Designing a nanobody against a rhodanese-related sulfurtransferase

The target is a rhodanese-related sulfurtransferase from Owenweeksia hongkongensis.

Target sequence: MFRLTKNKITLKIYNMKKLVYLMFPMLVFMASCGAQSTGDKDVTVAEAREMIKDDKVVIIDVRTPEEYEKGHLEGATLINFFGDDFDQKIAELPKDQEYLVYCHSGNRSGKAVKKMEEAGFTNTHNMTGGWSSWSAEVESKK

Starting nanobody, numbered sequentially along the chain: QVQLVESGGGLVQAGGSLRLSCAASGSTGYFYKMGWYRQAPGKQRELVAAITLNGDITYADSVKGRFTLSRDNAKNTVYLQMNSLKPEDTAVYYCNVNRRKDYWGQGTQVTVSS

Folding the sequences together gives this model.
């Protein structure tokens, strides 16, 4: 295996920019290894609060309109993940802008960030814990 | 500091046209939403048209088919082409841009005489 993969790896190295074929193996190897190059880190609610202070980040709420109306991050813009036009709306966004993406719990927004990365976005962050964690922290400090 | 420079207002005869322009400066990155609001004497400020970063446009019903909104992301500029102007379009027109915070222009007067 080593000898065969060595020849293939030499060609793959020219095509793979990143660090390395290794971070990852096998059938999943190229997908999973190169993988979690969502490129951008997931952020906690605490980290997200710091990120948005200087107003340089576009905040995207990928929840439903009904969820948005009940409460959302200040300044967040709604792009419904389940909307028929979600992929089109994302594809038309500037890919070099920094985004903070969230949903209720982080699941939809994790999928949204993955789609954005596949479309060439380079600076996107999923807020883990989502609105659920964000709103719970505000309520507990009341 | 974000600064908005509005231009293109003025006096025009009914049926005429004007083109409003608003250039945003003093910020890095793109604004998610850019658009125009208007306020006539004794009335509340109302949305005229807004365009998102991905190109979705909303128009007030009273201006649909007569006004056209566009944006130039490279210049951080939004344009409002106003055709078939009516005396009811007379108002101060305010540029609005938004990311997390809203930013407002100082307003430009549009007056449509009959």
């Amino acid at each position: 295996m080593f000898r065969l993969t060595k020849n293939k790896i030499t060609l793959k190295i020219y095509n793979m920019k990143k660090l390395v074929y290794l971070m990852f193996p096998m059938l999943v190897f190229m997908a999973s290894c190169g993988a979690q190059s969502t490129g951008d880190k997931d952020v906690t609610v605490a980290e997200a609060r710091e990120m948005i202070k200087d107003d340089k980040v576009v905040i995207i709420d990928v929840r439903t309109p009904e969820e948005y109306e009940k409460g959302h991050l200040e300044g967040a813009t709604l792009i419904n993940f389940f909307g028929d036009d979600f992929d089109q709306k994302i594809a038309e966004l500037p890919k070099d802008q920094e985004y903070l993406v969230y949903c209720h719990s982080g699941n939809r927004s994790g999928k949204a960030v993955k789609k954005m990365e596949e479309a060439g976005f380079t600076n996107t962050h999923n807020m883990t814990g989502g609105w659920s964690s964000w709103s719970a922290e505000v309520e507990s400090k009341k | 500091q974000v600064q908005l420079v509005e231009s293109g207002g003025g006096l025009v005869q009914a049926g005429g046209s004007l083109r409003l322009s608003c250039a945003a400066s003093g910020s890095t990155g793109y604004f998610y939403k850019m658009g125009w609001y208007r306020q006539a004497p004794g009335k509340q400020r109302e949305l005229v048209a807004a365009i998102t970063l991905n190109g979705d446009i909303t128009y007030a019903d009273s201006v649909k088919g007569r006004f056209t909104l566009s944006r130039d992301n490279a210049k951080n500029t939004v344009y409002l082409q106003m055709n078939s102007l009516k005396p009811e379009d007379t108002a101060v027109y305010y540029c609005n841009v938004n990311r997390r915070k809203d930013y407002w222009g100082q307003g430009t007067q549009v007056t449509v005489s009959s």

All structures and effects on binding described here are computed, and none has been measured.

The first design applies Y30E/R99Y, making an aromatic position in CDR1 acidic and a basic position in CDR3 aromatic. The starting binder has no reliable placement on the target, so its residues have no assignable contacts. The variant's affinity is estimated to be lower than that of the start. It too lacks a dependable pose, leaving the loss unexplained, and the changes are dropped.

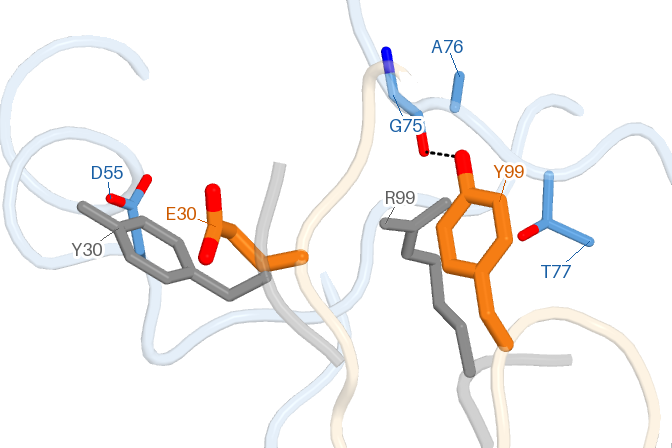
Y30E/R99Y, with old side chains in gray, new ones in orange, and target Asp55, Gly75, Ala76 and Thr77 in blue. These views use one predicted model apiece and draw its polar contacts as dashes; the text follows the consensus of the predictions, so the two can differ.

Y30F/L53Q/D56G removes a hydroxyl from CDR1 and, in CDR2, makes a leucine polar and deletes an acidic side chain. Predicted affinity turns out lower than at the start. The binding geometry remains uncertain, and the three effects cannot be separated.

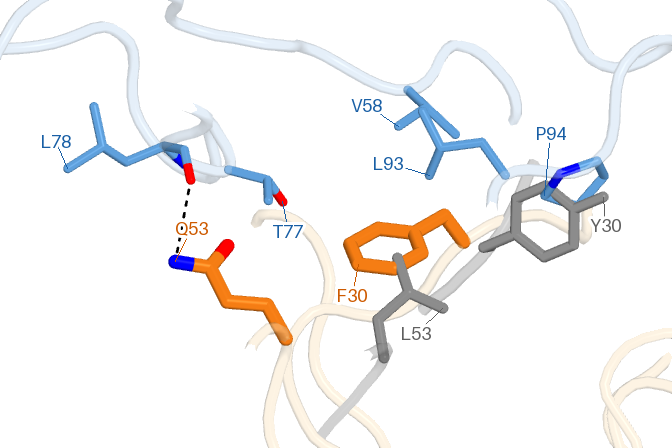
Y30F and L53Q with target Val58, Thr77, Leu93 and Pro94.

F31L exchanges an aromatic ring in CDR1 for a smaller aliphatic group. Introducing it brings a decline in predicted binding. The ring may be useful, but there are no trustworthy contacts to show how.

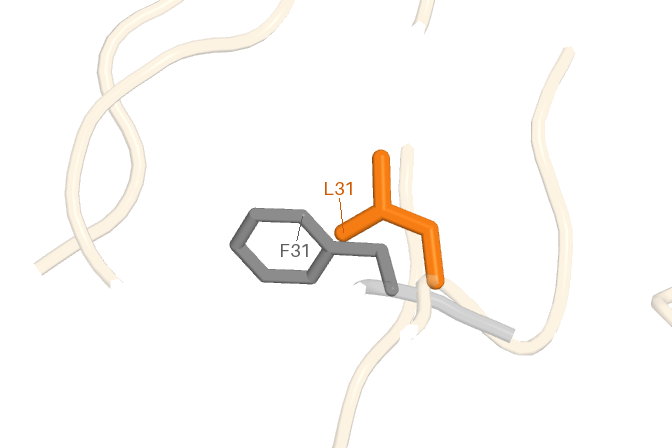
F31L, with no target residue near enough to be drawn.

N98G removes an amide side chain from CDR3. Introduced into the starting binder, it gives a reduced computed affinity. Glycine might make the loop too flexible, although the model offers no settled pose to support this.

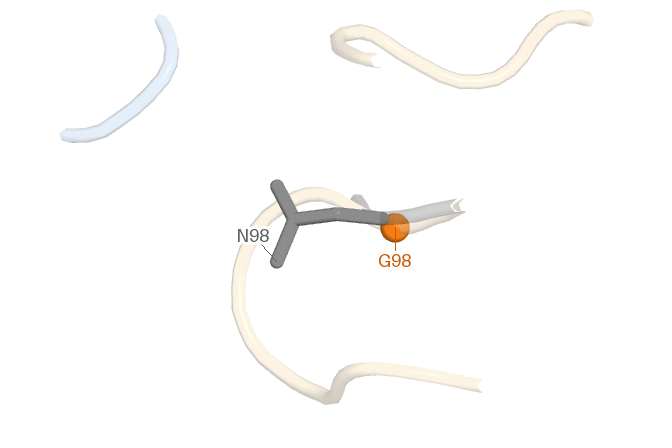
N98G, with the old binder overlaid on the new pose and no target residue within drawing range.

Y32H/R100Y/Y103R puts a smaller ring in CDR1 and swaps an arginine and a tyrosine within CDR3. This variant leads to a predicted loss of affinity. Its placement is unresolved, so no contact accounts for the result.

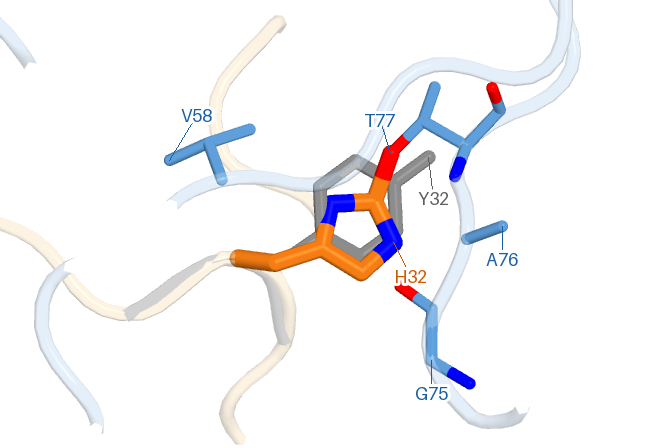
Y32H with target Val58, Gly75, Ala76 and Thr77.

G29L/Y103L places a leucine in each of CDR1 and CDR3. Put simply, the pair is expected to make the binder hold the target less tightly. No clear binding mode emerges, and the starting sequence remains the best design so far.

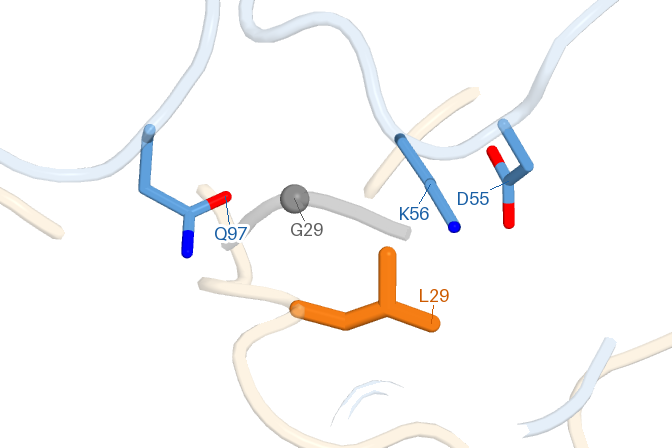
G29L with target Asp55, Lys56 and Gln97.

N54L/D56E replaces a polar CDR2 residue with a hydrophobic one and lengthens a nearby acid, neither of which has a known partner. The variant's affinity is estimated to be higher than that of the start. The binder now takes a defined pose, with its Leu54 against target Ile79, Lys89 and Leu93 and its Glu56 just reaching target Lys89. Leucine plausibly suits this patch of aliphatic side chains, which includes the lysine's hydrocarbon stem, while glutamate extends further toward the positive charge. Neither change is tested alone, and both are carried forward.

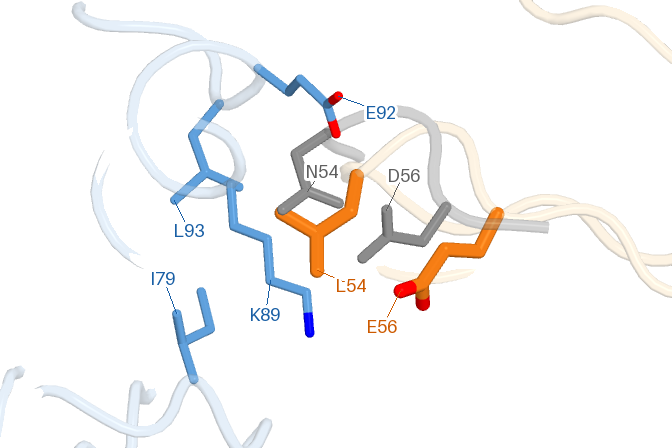
N54L/D56E with target Ile79, Lys89, Glu92 and Leu93.

K33R/L53I alters Lys33 in CDR1, which has no consistent partner, and Leu53 in CDR2, which rests on target Leu93 and Pro94. Predicted affinity turns out far lower than that of the best design so far. Although both substitutions are conservative, the defined pose is lost, and this design alone cannot show which is responsible.

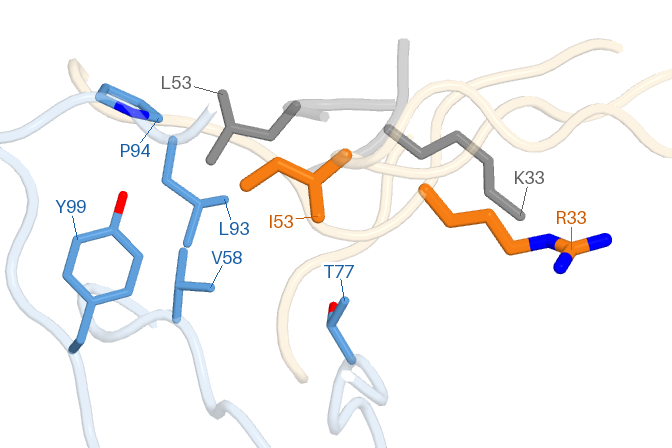
K33R/L53I with target Val58, Thr77, Leu93 and Pro94.

K33R/T52N/L53I makes the same two changes and also replaces CDR2 Thr52, which has no lasting contact with the target. Introducing all three brings a decline in modeled binding relative to the best design so far. The pose is again uncertain and offers no explanation, so the binder keeps only N54L/D56E.

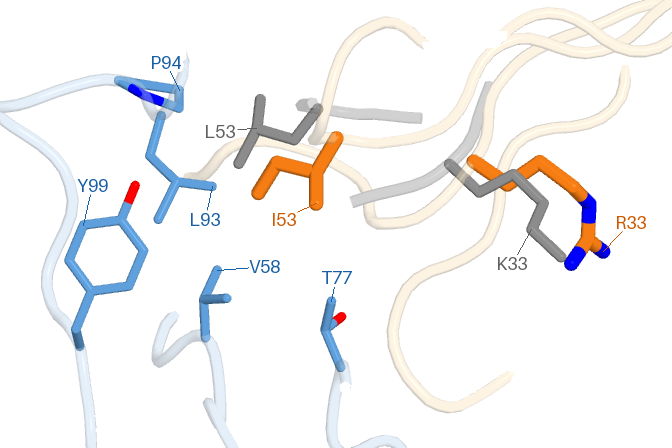
K33R and L53I from the triple variant, with target Val58, Thr77, Leu93 and Pro94.

Y32G/R99S/K101D shortens three side chains. In CDR1, Tyr32 lies against target Thr77. In CDR3, Arg99 contacts target Asp55, Lys56 and Val58 and hydrogen-bonds to the backbone of that aspartate, which binder Lys101 also touches. Together, the changes give an improved predicted affinity, and all are kept.

The binder shifts on the target. Its Gly32 grazes target Val58 and Thr77, its Ser99 meets target Glu74, and its Asp101 sits near that same acid despite their like charges. Binder Phe31 gains contact with target Asp55, and binder Lys33 meets target Gly75 and hydrogen-bonds to the backbone of target Ala76. Binder Tyr30 gives up contacts with target Asp96 and Gln97. The smaller side chains probably allow a better overall fit, though no single change can yet be credited.

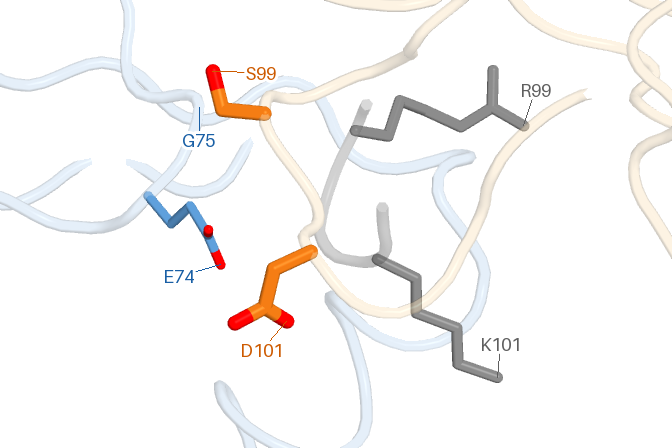
R99S and K101D with target Glu74 and Gly75, the old binder overlaid on the new pose.

S99R returns arginine to CDR3, where serine lies against target Glu74. The result is a large predicted loss of affinity. The binder no longer has a reliable pose, suggesting that the new arrangement depends on a small residue here.

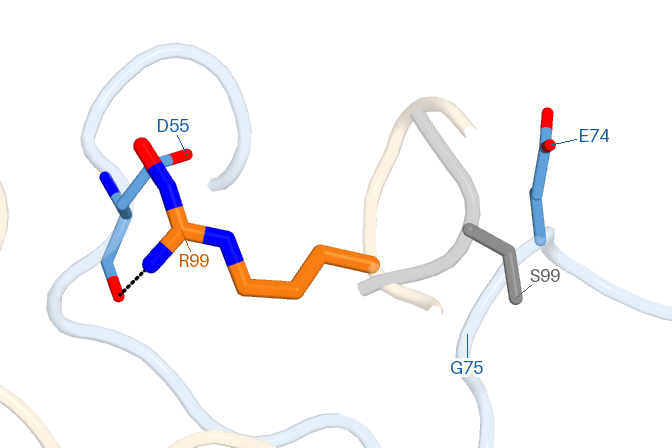
S99R with target Asp55, Glu74 and Gly75.

L53N/D101N/Y103R changes binder Leu53, which touches target Pro94, binder Asp101, which is near target Glu74, and binder Tyr103, which has no regular partner. In short, the binder is predicted to hold far less tightly. Its placement becomes uncertain. Losing a hydrophobic contact may outweigh any relief of charge repulsion, but the added arginine could also be responsible.

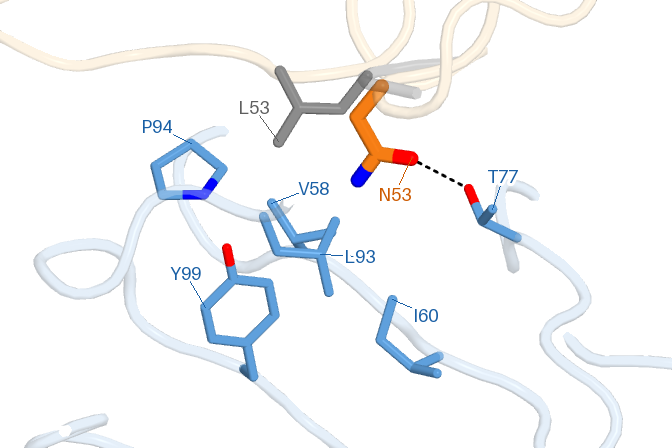
L53N with target Val58, Ile60, Thr77, Leu93 and Pro94.

L53I, on its own, moves the branch point of the CDR2 side chain that rests on target Pro94. The variant's affinity is estimated to be higher than that of the best design so far, and the change is kept. Binder Ile53 reaches target Val58 as well as Pro94. Binder Phe31 and the backbone of binder Thr28 now engage target Lys56, while binder Leu54 adds target Thr77. Isoleucine's shape seems to suit this nonpolar surface. That casts suspicion on K33R in the earlier combinations, although those were made before the pose shifted.

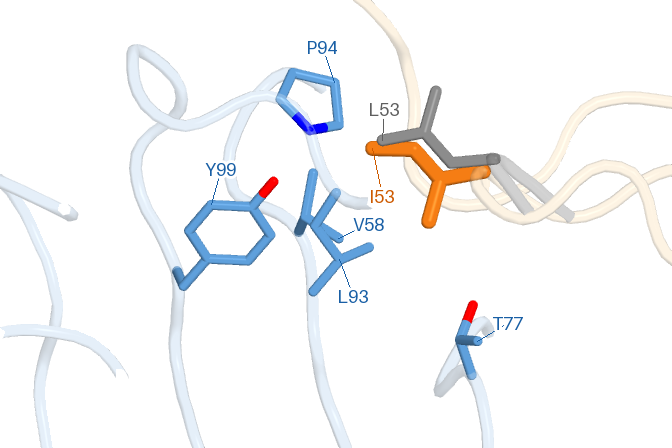
L53I with target Val58, Thr77, Leu93, Pro94 and Tyr99.

G32Y/K33R/S99R enlarges three binder residues. The backbone of Gly32 hydrogen-bonds to target Thr77, binder Lys33 lies on target Gly75, and binder Ser99 brushes target Glu74 and Gly75. Computed affinity turns out far lower. No dependable pose remains, perhaps because this part of the interface cannot accommodate the extra bulk.

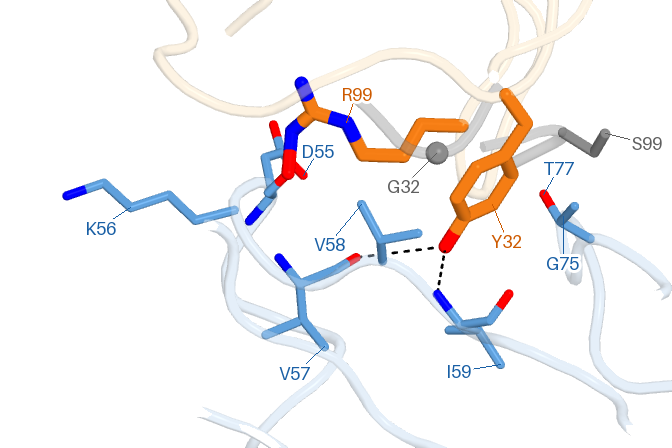
G32Y and S99R with target Asp55, Lys56, Val58, Gly75 and Thr77.

S99R is next tried alone in the binder carrying Ile53, replacing the serine that lightly touches target Glu74 and Gly75. Introducing it brings a steep decline in predicted binding. The arginine only skims target Asp54, Asp55 and Glu74. Binder Tyr103 gains contact with target Asp55, but binder Thr28 and Phe31 lose their hold on target Lys56. The nearby acids apparently offer too little to repay the disturbance to CDR1.

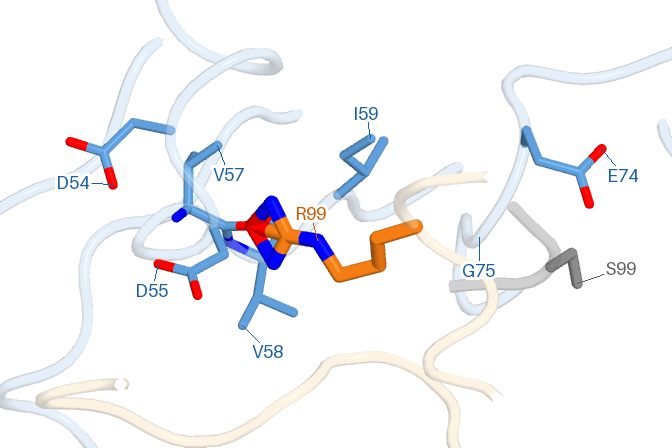
S99R with target Asp54, Asp55, Glu74 and Gly75, the old binder overlaid on the new pose.

G29A adds a methyl group to a CDR1 glycine whose backbone hydrogen-bonds to target Lys56. In the binder, it gives a reduced predicted affinity and is dropped. The alanine makes only glancing contact with target Lys56 and Gln97, and binder Thr28 and Phe31 lose their contacts with that lysine. Binder Asn98 moves its hydrogen bond from the backbone of target Asp55 to the side chain. Glycine probably permits a loop shape or close approach that even alanine hinders.

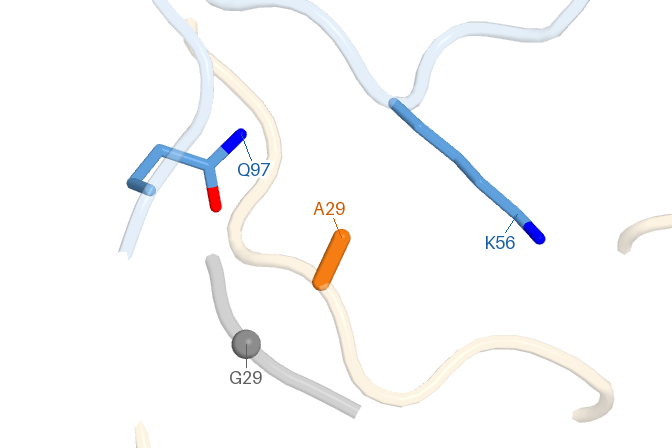
G29A with target Lys56 and Gln97.

T52N replaces a CDR2 threonine, now in contact with target Thr77, with asparagine. The result is a predicted gain in affinity, and the change is carried forward. Binder Asn52 keeps the contact, and neighboring Ile53 now reaches target Thr77 too. No new hydrogen bond appears, so the benefit may come from closer seating of the loop.

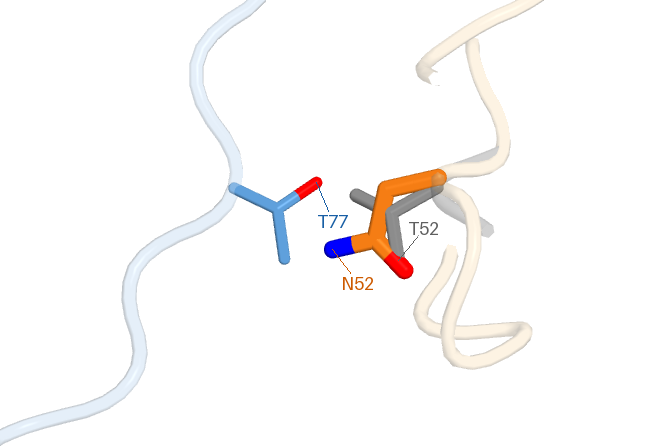
T52N with target Thr77, the old binder overlaid on the new pose.

S99R/D101K restores two positive charges to CDR3, where Ser99 touches target Glu74 and binder Asp101 lies near it. Put simply, the pair is expected to make the binder hold far less tightly, and it is dropped. The pose shifts. Binder Arg99 spreads across target Asp55 through Val58 and bonds to the aspartate's backbone, while binder Lys101 scarcely reaches that aspartate. Binder Tyr30 and Arg100 gain contacts, but binder Val2 leaves target Asp55, and the backbones of binder Thr28 and Gly29 lose their bonds to target Lys56. A side chain that looks well packed can apparently cost more elsewhere than it contributes.

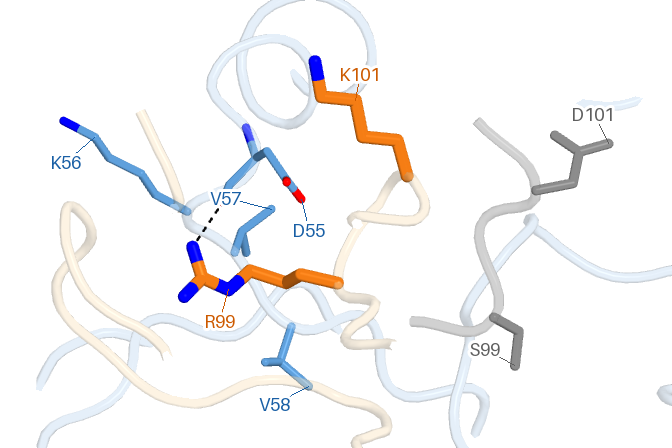
S99R/D101K with target Asp55, Lys56, Val57 and Val58, the old binder overlaid on the new pose.

The best design overall carries Y32G/T52N/L53I/N54L/D56E/R99S/K101D. It is predicted to bind far better than the start, with a confidently modeled interface.

Final sequence: QVQLVESGGGLVQAGGSLRLSCAASGSTGYFGKMGWYRQAPGKQRELVAAINILGEITYADSVKGRFTLSRDNAKNTVYLQMNSLKPEDTAVYYCNVNSRDDYWGQGTQVTVSS

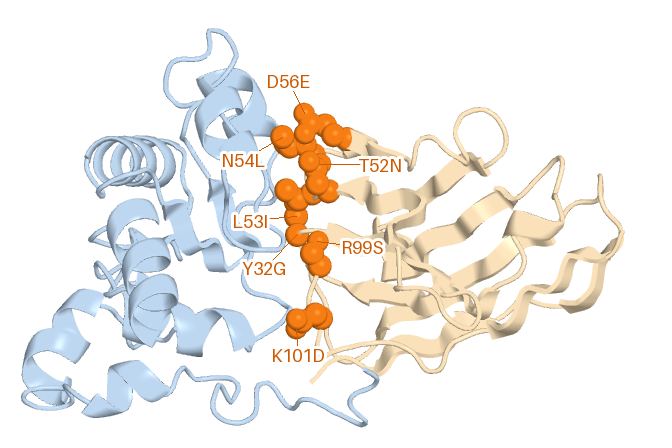
The final complex, with the target in pale blue, the binder in pale orange and side chains that differ from the start as orange spheres.

The predictions favor a binder whose CDR2 presents aliphatic side chains: Ile53 against target Val58, Thr77, Leu93 and Pro94, and binder Leu54 against target Thr77, Ile79, Lys89 and Leu93. On either side, binder Asn52 rests on target Thr77 and binder Glu56 forms a salt bridge with target Lys89.

In CDR1, they favor glycine at position 29, where the backbones of Thr28 and Gly29 bond to target Lys56. They also favor retaining the aromatic binder residues Tyr30, on target Pro94, and Phe31, on target Asp55 and Lys56, along with binder Gly32 and Lys33, although the evidence at positions 30, 32 and 33 comes only from combined changes. In CDR3, a small serine at position 99 fits beside target Glu74, while binder Val97, Asn98 and Arg100 engage target Asp55 through packing, a hydrogen bond to its backbone and a salt bridge, respectively.

The clearest thing to avoid in this arrangement is arginine at binder position 99, despite the target acids nearby. The predictions also disfavor a side chain at position 29 and, less certainly, a polar residue at 53 or arginine at 33. Binder Asp101 is tolerated near target Glu74, but its own contribution is never isolated.